# Point mutations in a nanobody modelled against YwnH

A helix-borne glutamate, met by the starting nanobody with an arginine, a serine and aromatic side chains, is the most distinctive residue of this site on the putative phosphinothricin acetyltransferase YwnH. All structures and outcomes below are computed by prediction, and none has been confirmed by experiment.

Target sequence: MTLRLAEHRDLEAVVAIYNSTIASRMVTADTEPVTPEDRMEWFSGHTESRPLYVAEDENGNVAAWISFETFYGRPAYNKTAEVSIYIDEACRGKGVGSYLLQEALRIAPNLGIRSLMAFIFGHNKPSLKLFEKHGFAEWGLFPGIAEMDGKRYDLKILGRELS

Starting nanobody: QVQLQESGGGLVQPGGSLRLSCAASGRIDDNYVMSWFRQAPGKEREFVATAGWEPNRTFYADSVQGRFTVSRDNAKNTVYLQMNSLKPEDTAVYYCAIYVGGRPFGSYRYWGQGTQVTVSS

Backbone model:
Amino acid sequence: MTLRLAEHRDLEAVVAIYNSTIASRMVTADTEPVTPEDRMEWFSGHTESRPLYVAEDENGNVAAWISFETFYGRPAYNKTAEVSIYIDEACRGKGVGSYLLQEALRIAPNLGIRSLMAFIFGHNKPSLKLFEKHGFAEWGLFPGIAEMDGKRYDLKILGRELS
Amino acid sequence: QVQLQESGGGLVQPGGSLRLSCAASGRIDDNYVMSWFRQAPGKEREFVATAGWEPNRTFYADSVQGRFTVSRDNAKNTVYLQMNSLKPEDTAVYYCAIYVGGRPFGSYRYWGQGTQVTVSS
Repeated sequence: MTLRLAEHRDLEAVVAIYNSTIASRMVTADTEPVTPEDRMEWFSGHTESRPLYVAEDENGNVAAWISFETFYGRPAYNKTAEVSIYIDEACRGKGVGSYLLQEALRIAPNLGIRSLMAFIFGHNKPSLKLFEKHGFAEWGLFPGIAEMDGKRYDLKILGRELS
Repeated sequence: QVQLQESGGGLVQPGGSLRLSCAASGRIDDNYVMSWFRQAPGKEREFVATAGWEPNRTFYADSVQGRFTVSRDNAKNTVYLQMNSLKPEDTAVYYCAIYVGGRPFGSYRYWGQGTQVTVSS
């Protein structure tokens, strides 16, 4: 896979990849697909310091993305960011998550990020293990705050210092 | 707090043009996105156009693509909506909004008071 900054034309692919993860109930708290219009403002808010990257497969198709998000938006937190990694469900496995997380960890210090955080459902054991393998530790737990299909789920906050 | 002041609305003939402005004032904590929405009588508020923080991050609803142009002047904290080839279907109250994205604590949006645009012969 080849990583590049997201461009205007990538919005539909980014949304399609996000929507592909909904059915598992493992990745996102949205339970219904979103539209490109639902995400235009979010997409447009990324900058050089909080970028959105897309990952292209060998055929040049966008198959995954990495977002760096502002944490809370107050000046005291400007060296803290959230990272999200979304992989098209058809492309999951085969070490793609580890590759993308390694790339995120390589990029983040160059963006001035000192603390990197990820928000992962407590039942998403594969993602929790992946992040822990790369030096993330549990910094917090929100017990039972997500409800999907009548069931309640924990949200974990994993964090890592970068220097 | 953030305050938004829209101007430029009015009555115009079909095929005419209007330019809306929205000036932001007050404390804005981070990079922000400015957007235009509209609401016609009896309809839900709908998205019109977005001007992202960086100049090349603009998006338009299909219904206005090619007729409307959004731009911003960050030195003045002002966004503009140039509306050309206006149709009666464009009649609505036009709202300016500031969007500040922030996951995990969610995004938030500040709204202007709105400016009326009426396209009528």

Numbering is sequential along each chain and follows no antibody scheme. The glutamate is target Glu41. Binder CDR1 and the framework lie against its helix, CDR2 reaches His8 and the loop around Thr47, and CDR3 extends toward Tyr72 and Glu82. Each step is compared with the parent sequence, the best design up to that point.

## Step 1: arginine 109 to histidine

Binder Arg109, in CDR3, forms a salt bridge with target Glu41. With histidine in its place, predicted binding is greatly improved, and the variant becomes the parent sequence.

His109 both hydrogen-bonds to Glu41 and packs against it. Binder Thr50 gains contact with target Met40, and the backbone of binder Arg57 bonds to target Ser44, while the salt bridge from binder Asp29 to target Arg74 is lost. A compact ring may suit the crowded surroundings of the glutamate better than a long, flexible cation.

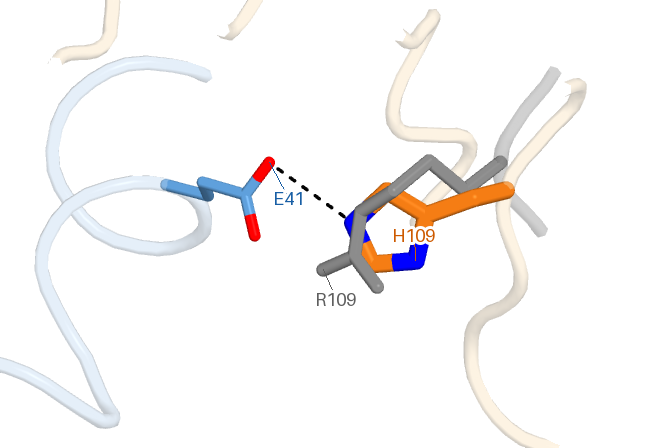
Arginine 109 to histidine beside target Glu41, with the old side chain in gray, the new one in orange and target residues in blue. Dashes in these pictures mark polar contacts in a single prediction; the description keeps to bonds found in a majority of the models.

## Step 2: arginine 57 to tryptophan and tyrosine 99 to methionine

Binder Arg57 (CDR2) rests on target Ser44 and bonds to it through the backbone, while binder Tyr99 (CDR3) lies against target Glu41 and Trp42. The pair of mutations is predicted to be strongly deleterious and is discarded.

The model cannot place the variant reliably. Added bulk at 57 or loss of the ring at 99 could be responsible.

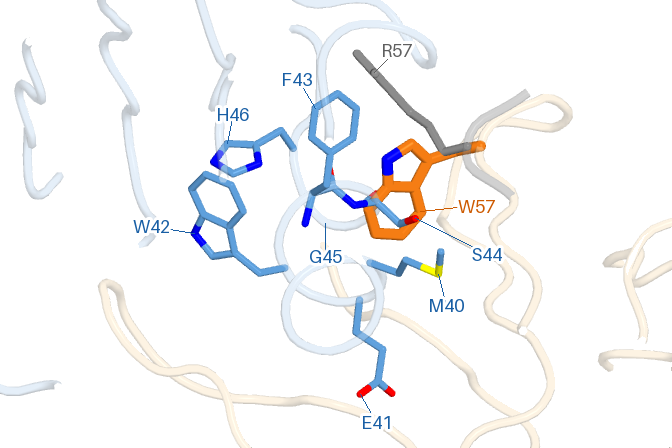
Arginine 57 to tryptophan near target Phe43 and Ser44, with the variant laid onto the earlier design's pose.

## Step 3: valine 33 to threonine and phenylalanine 105 to isoleucine

Binder Val33 (CDR1) touches target Glu41 and Ser44, whereas binder Phe105 (CDR3) has no consistent partner in this parent. The variant is far inferior by the score and is not retained.

Thr33 keeps Glu41 but loses Ser44, and Ile105 also lacks a stable contact. Binder Phe47 and Thr50 lose their packing on target Glu37 and Met40, respectively, despite gains elsewhere in CDR2. A hydroxyl at 33 may be poorly accommodated against the helix, although an effect of Ile105 on loop shape is also possible.

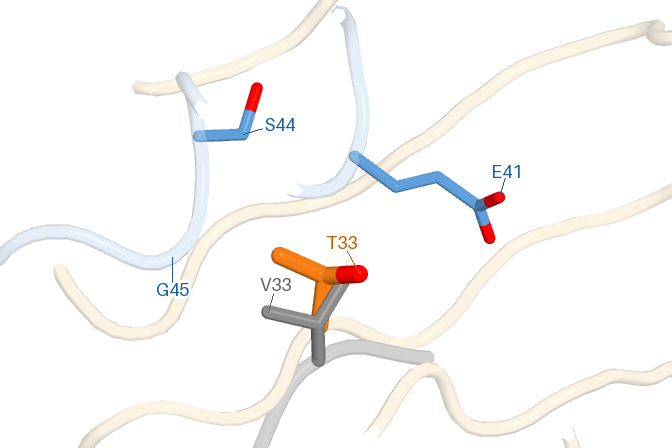
Valine 33 to threonine near target Glu41, Ser44 and Gly45.

## Step 4: glutamate 54 to tryptophan and arginine 57 to leucine

In CDR2, Glu54 contacts target Thr47 and hydrogen-bonds to the backbone of target Glu48, close to that residue's negative charge. Binder Arg57 sits on target Ser44. Predicted binding is sharply reduced, so the parent sequence stands.

Trp54 lies on Thr47 and Glu48 without the hydrogen bond, and Leu57 adds target Glu7 and Phe43. Binder Thr50 loses touch with target Glu41. The new side chains may displace CDR2, but neither can be blamed individually.

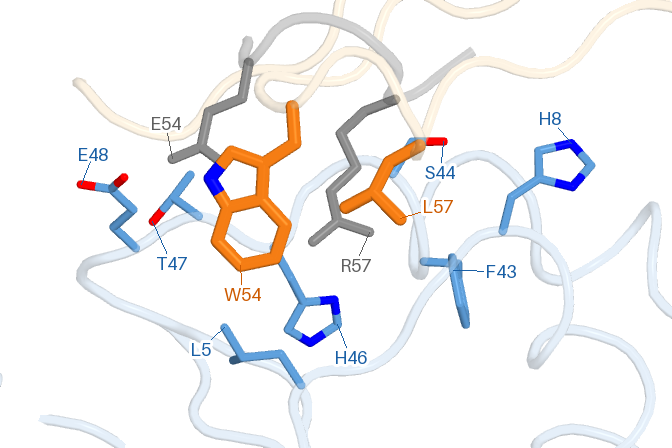
Arginine 57 to leucine and glutamate 54 to tryptophan near target Phe43, Ser44, Thr47 and Glu48.

## Step 5: asparagine 31 to glutamine

Binder Asn31 (CDR1) only grazes target Thr47. The mutation is predicted to be neutral and is not adopted.

The longer amide packs on Thr47 and hydrogen-bonds to it. Such a bond may gain little if it merely replaces one to water.

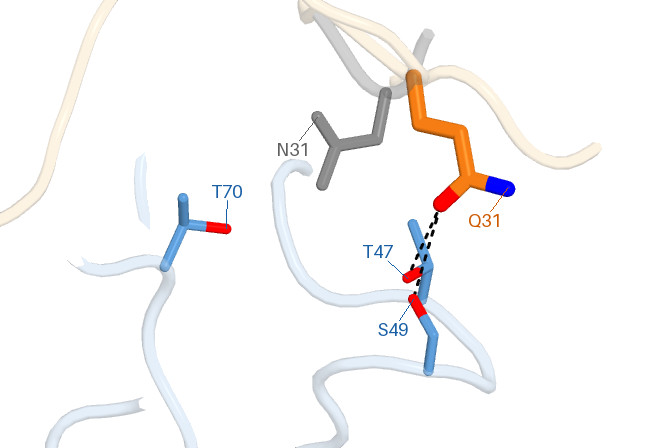
Asparagine 31 to glutamine near target Thr47, Ser49 and Thr70.

## Step 6: aspartate 29 to threonine and arginine 103 to tyrosine

Binder Asp29 (CDR1) brushes target Gly73. Binder Arg103 (CDR3) lies against target Glu82 and pairs its backbone with those of target Thr70 and Tyr72. Predicted binding is essentially unchanged, and the parent sequence is kept.

Thr29 has no persistent contact. Tyr103 retains Glu82 and the bond to Tyr72, loses the bond to Thr70 and reaches target Phe119. Neither original charge appears essential here.

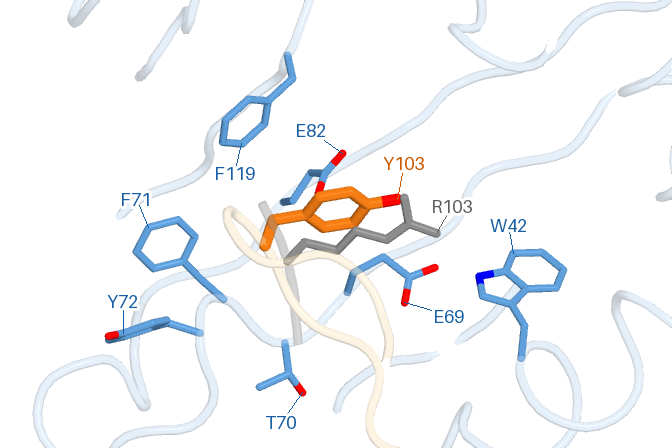
Arginine 103 to tyrosine near target Thr70, Tyr72, Glu82 and Phe119.

## Step 7: arginine 57 to tyrosine

Binder Arg57 meets target Ser44 through packing and a backbone hydrogen bond. The mutation is predicted to be strongly deleterious and is set aside.

Tyr57 spreads across target Ser44, His46 and Thr47, but the backbone bond disappears. With this parent's neighboring residues, the ring may be unable to settle without pulling CDR2 out of position.

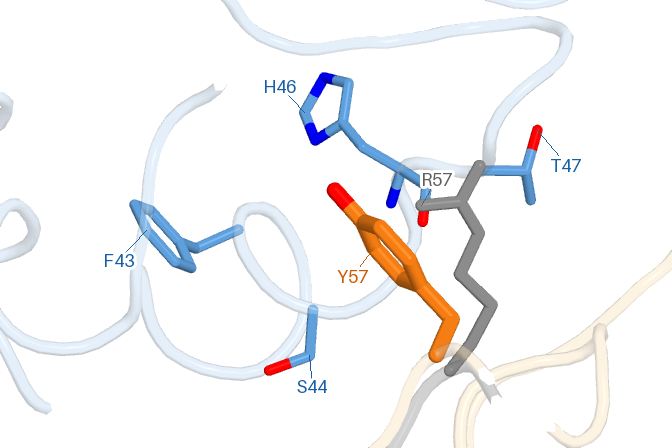
Arginine 57 to tyrosine near target Ser44, His46 and Thr47, with the old binder laid onto the new pose.

## Step 8: proline 104 to serine

Binder Pro104 (CDR3) makes no lasting contact in this parent. The serine variant is about equal by the score and is not carried forward.

Ser104 hydrogen-bonds to target Glu82, pairs with the backbone of target Thr70 and packs on target Phe71 and Phe119. Binder Gly102 and Phe105 also gain contacts, but binder Arg103 gives up Glu82 and its bond to Tyr72. The loop seems to exchange one arrangement for an equivalent one.

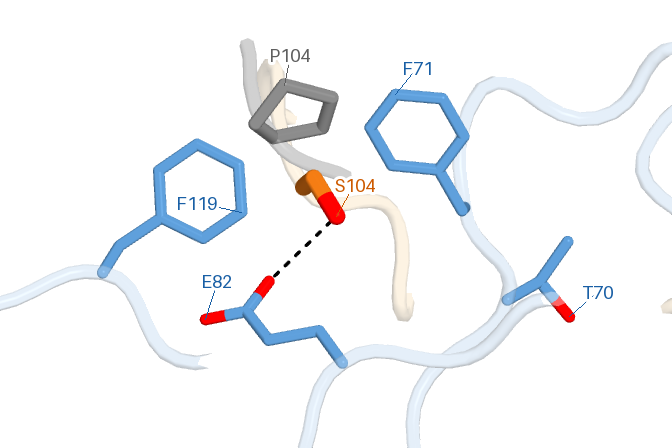
Proline 104 to serine near target Thr70, Phe71, Glu82 and Phe119.

## Step 9: tryptophan 53 to lysine and arginine 57 to tyrosine

Binder Trp53 (CDR2) makes only marginal contact with target Ser44, the residue that Arg57 packs on and bonds to. Together the mutations are predicted to be beneficial, and both enter the parent sequence.

Tyr57 now preserves the backbone bond to Ser44, hydrogen-bonds to the backbone of target Ala6 and packs on Ala6, Glu7, Phe43, Ser44 and His46. Binder Asn31 gains a bond to target Thr70, while Lys53 merely skims Ser44 and Thr47.

This variant differs from that of step 7 only at 53, so that mutation accounts for the reversal. Removing the bulky indole may let CDR2 seat the tyrosine, and a positive charge may suit this acidic surface. Lys53 is not tested with Arg57.

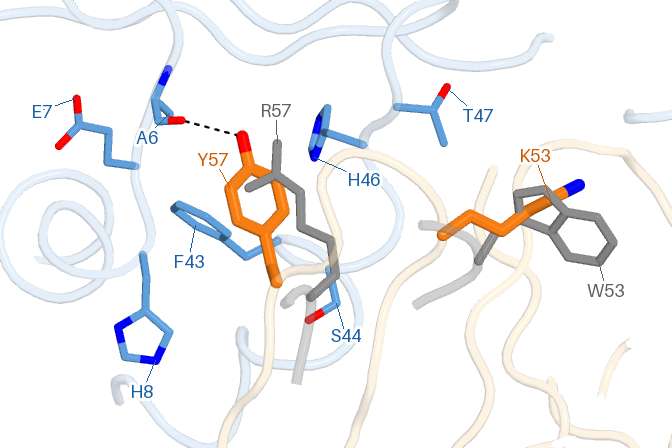
Arginine 57 to tyrosine and tryptophan 53 to lysine near target Ala6, Phe43, Ser44 and Thr47.

## Step 10: valine 33 to alanine and glutamate 54 to leucine

Binder Val33 rests on target Ser44. Binder Glu54 packs on target Glu48 and shares a backbone hydrogen bond with it, placing like charges close together. Predicted binding is improved, and this variant becomes the parent sequence.

Ala33 still touches Ser44, and Leu54 covers Thr47 and Glu48. Binder Lys53 settles on Thr47 and framework Phe47 reaches target Glu41, although Tyr57 loses Glu7. Relief of repulsion and a closer approach to the helix are both plausible, and their contributions cannot be separated. Step 4 shows that removing the charge at 54 does not guarantee a gain.

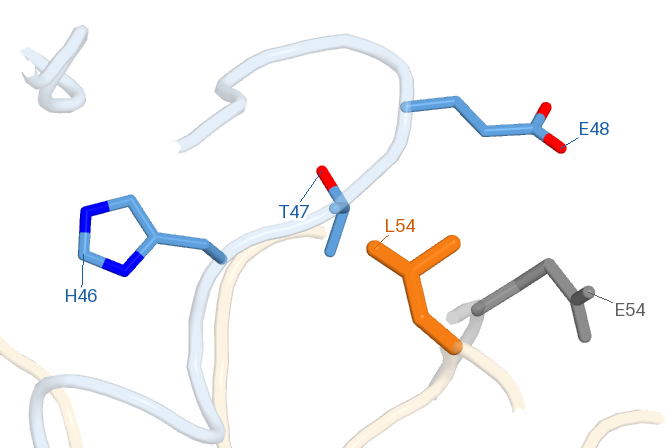
Glutamate 54 to leucine near target His46, Thr47 and Glu48.

## Step 11: tyrosine 32 to phenylalanine and phenylalanine 105 to tryptophan

Binder Tyr32 (CDR1) lightly contacts target Ser44 and Gly45, and binder Phe105 now lies on target Tyr72. The pair is predicted to be neutral, leaving the parent sequence in place.

Phe32 remains peripheral. Trp105 keeps the packing and adds a hydrogen bond to the Tyr72 backbone, suggesting that either ring serves here.

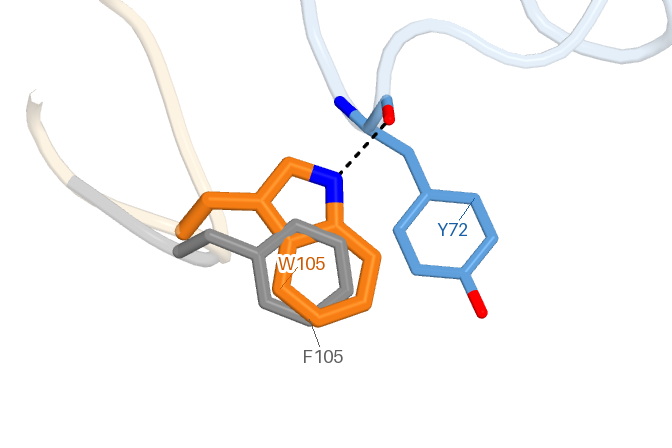
Phenylalanine 105 to tryptophan beside target Tyr72.

## Step 12: asparagine 31 to serine and tyrosine 57 to arginine

Binder Asn31 now hydrogen-bonds to target Thr47 and Thr70 and touches target Arg50. Binder Tyr57 packs on target Ala6, Phe43 and Ser44, with bonds to Ala6 and Ser44. The variant is inferior by the score and is dropped.

Ser31 keeps only Arg50, probably being too short to bridge the threonines. Arg57 preserves the hydrogen bonds but no longer packs on Ala6. Either loss could underlie the decline.

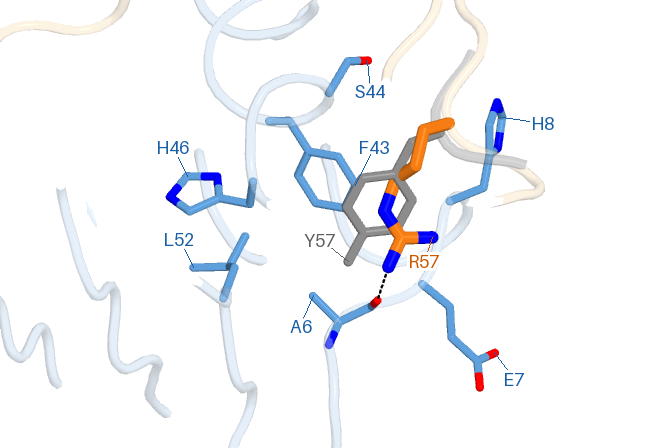
Tyrosine 57 to arginine near target Ala6, Phe43 and Ser44.

## Step 13: leucine 54 to phenylalanine and asparagine 56 to serine

In CDR2, Leu54 covers target Thr47 and Glu48, while Asn56 just reaches target His8. Predicted binding is about unchanged, and neither mutation is kept.

The replacements make the same contacts, and binder Lys53 gains a salt bridge with Glu48. Position 54 appears to accept either hydrophobic side chain.

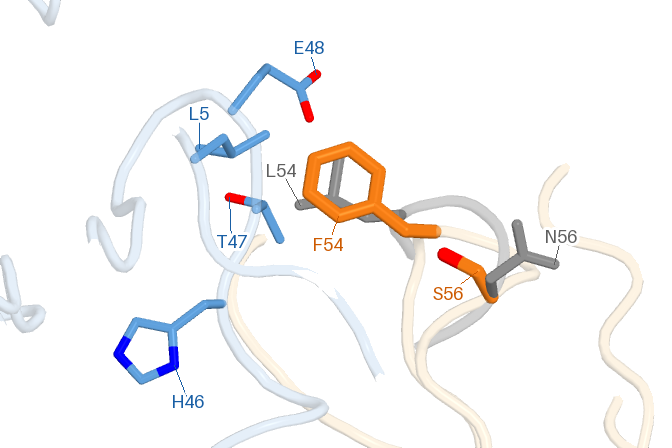
Leucine 54 to phenylalanine and asparagine 56 to serine, shown with target Leu5, Thr47 and Glu48.

## Step 14: serine 35 to lysine

Binder Ser35 (CDR1) hydrogen-bonds to target Glu41. Lysine is predicted to be strongly deleterious, and the parent sequence is retained.

No reliable binding mode emerges. Although its charge complements the glutamate, lysine is probably too long for a space that serine already spans.

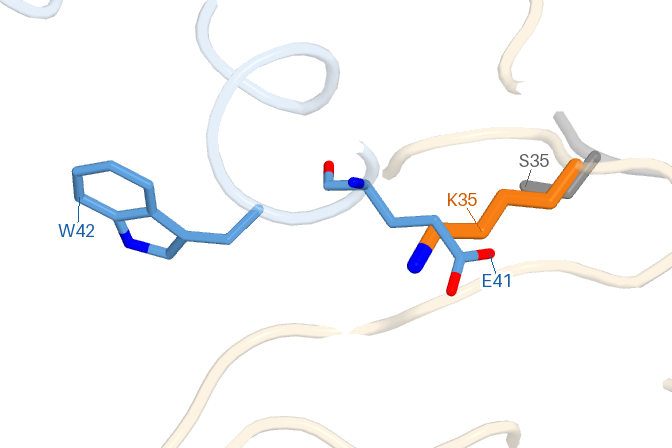
Serine 35 to lysine near target Glu41 and Trp42, with the variant laid onto the earlier design's pose.

## Step 15: tyrosine 99 to phenylalanine

Binder Tyr99 lies against target Glu41 and Trp42. The mutation is predicted to be neutral and is not adopted.

Phe99 packs on the same residues, which suggests that the ring makes the contact and the hydroxyl is dispensable.

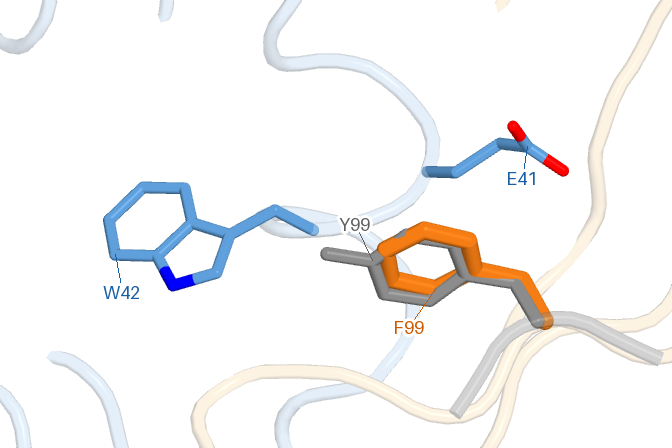
Tyrosine 99 to phenylalanine beside target Glu41 and Trp42.

## The resulting design

The best design is that of step 10, carrying Ala33, Lys53, Leu54, Tyr57 and His109. It is far superior to the starting nanobody by the score, and its interface is predicted with confidence.

Final nanobody: QVQLQESGGGLVQPGGSLRLSCAASGRIDDNYAMSWFRQAPGKEREFVATAGKLPNYTFYADSVQGRFTVSRDNAKNTVYLQMNSLKPEDTAVYYCAIYVGGRPFGSYHYWGQGTQVTVSS

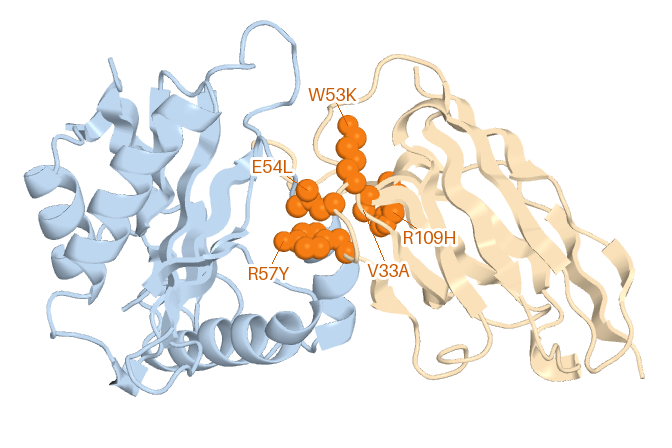
The whole final complex, with the target in pale blue, the binder in pale orange and side chains that differ from the start as orange spheres.

## What the predictions favor

Around target Glu41, the predictions favor compact hydrogen-bonding partners at binder positions 35 and 109, namely serine and histidine. The aromatic rings of binder Phe37, Phe47, Phe59 and residue 99 pack along the same helix, with either tyrosine or phenylalanine accepted at 99.

In CDR2, they favor Tyr57 against target Ala6, Phe43 and Ser44, provided Lys53 replaces the tryptophan. Leucine or phenylalanine at 54 suits target Thr47 and Glu48 in designs that also carry Ala33. Binder Asn31, which bridges target Thr47 and Thr70, is worth keeping. The CDR3 tip near target Tyr72 and Glu82 tolerates several side chains, but its extra contacts bring no predicted gain.

The predictions argue against long cations at 35 or 109, and against tyrosine at 57 while Trp53 remains. They also disfavor the pairs Trp57 with Met99, Thr33 with Ile105, Trp54 with Leu57, and Ser31 with Arg57, although the responsible member of each is unresolved.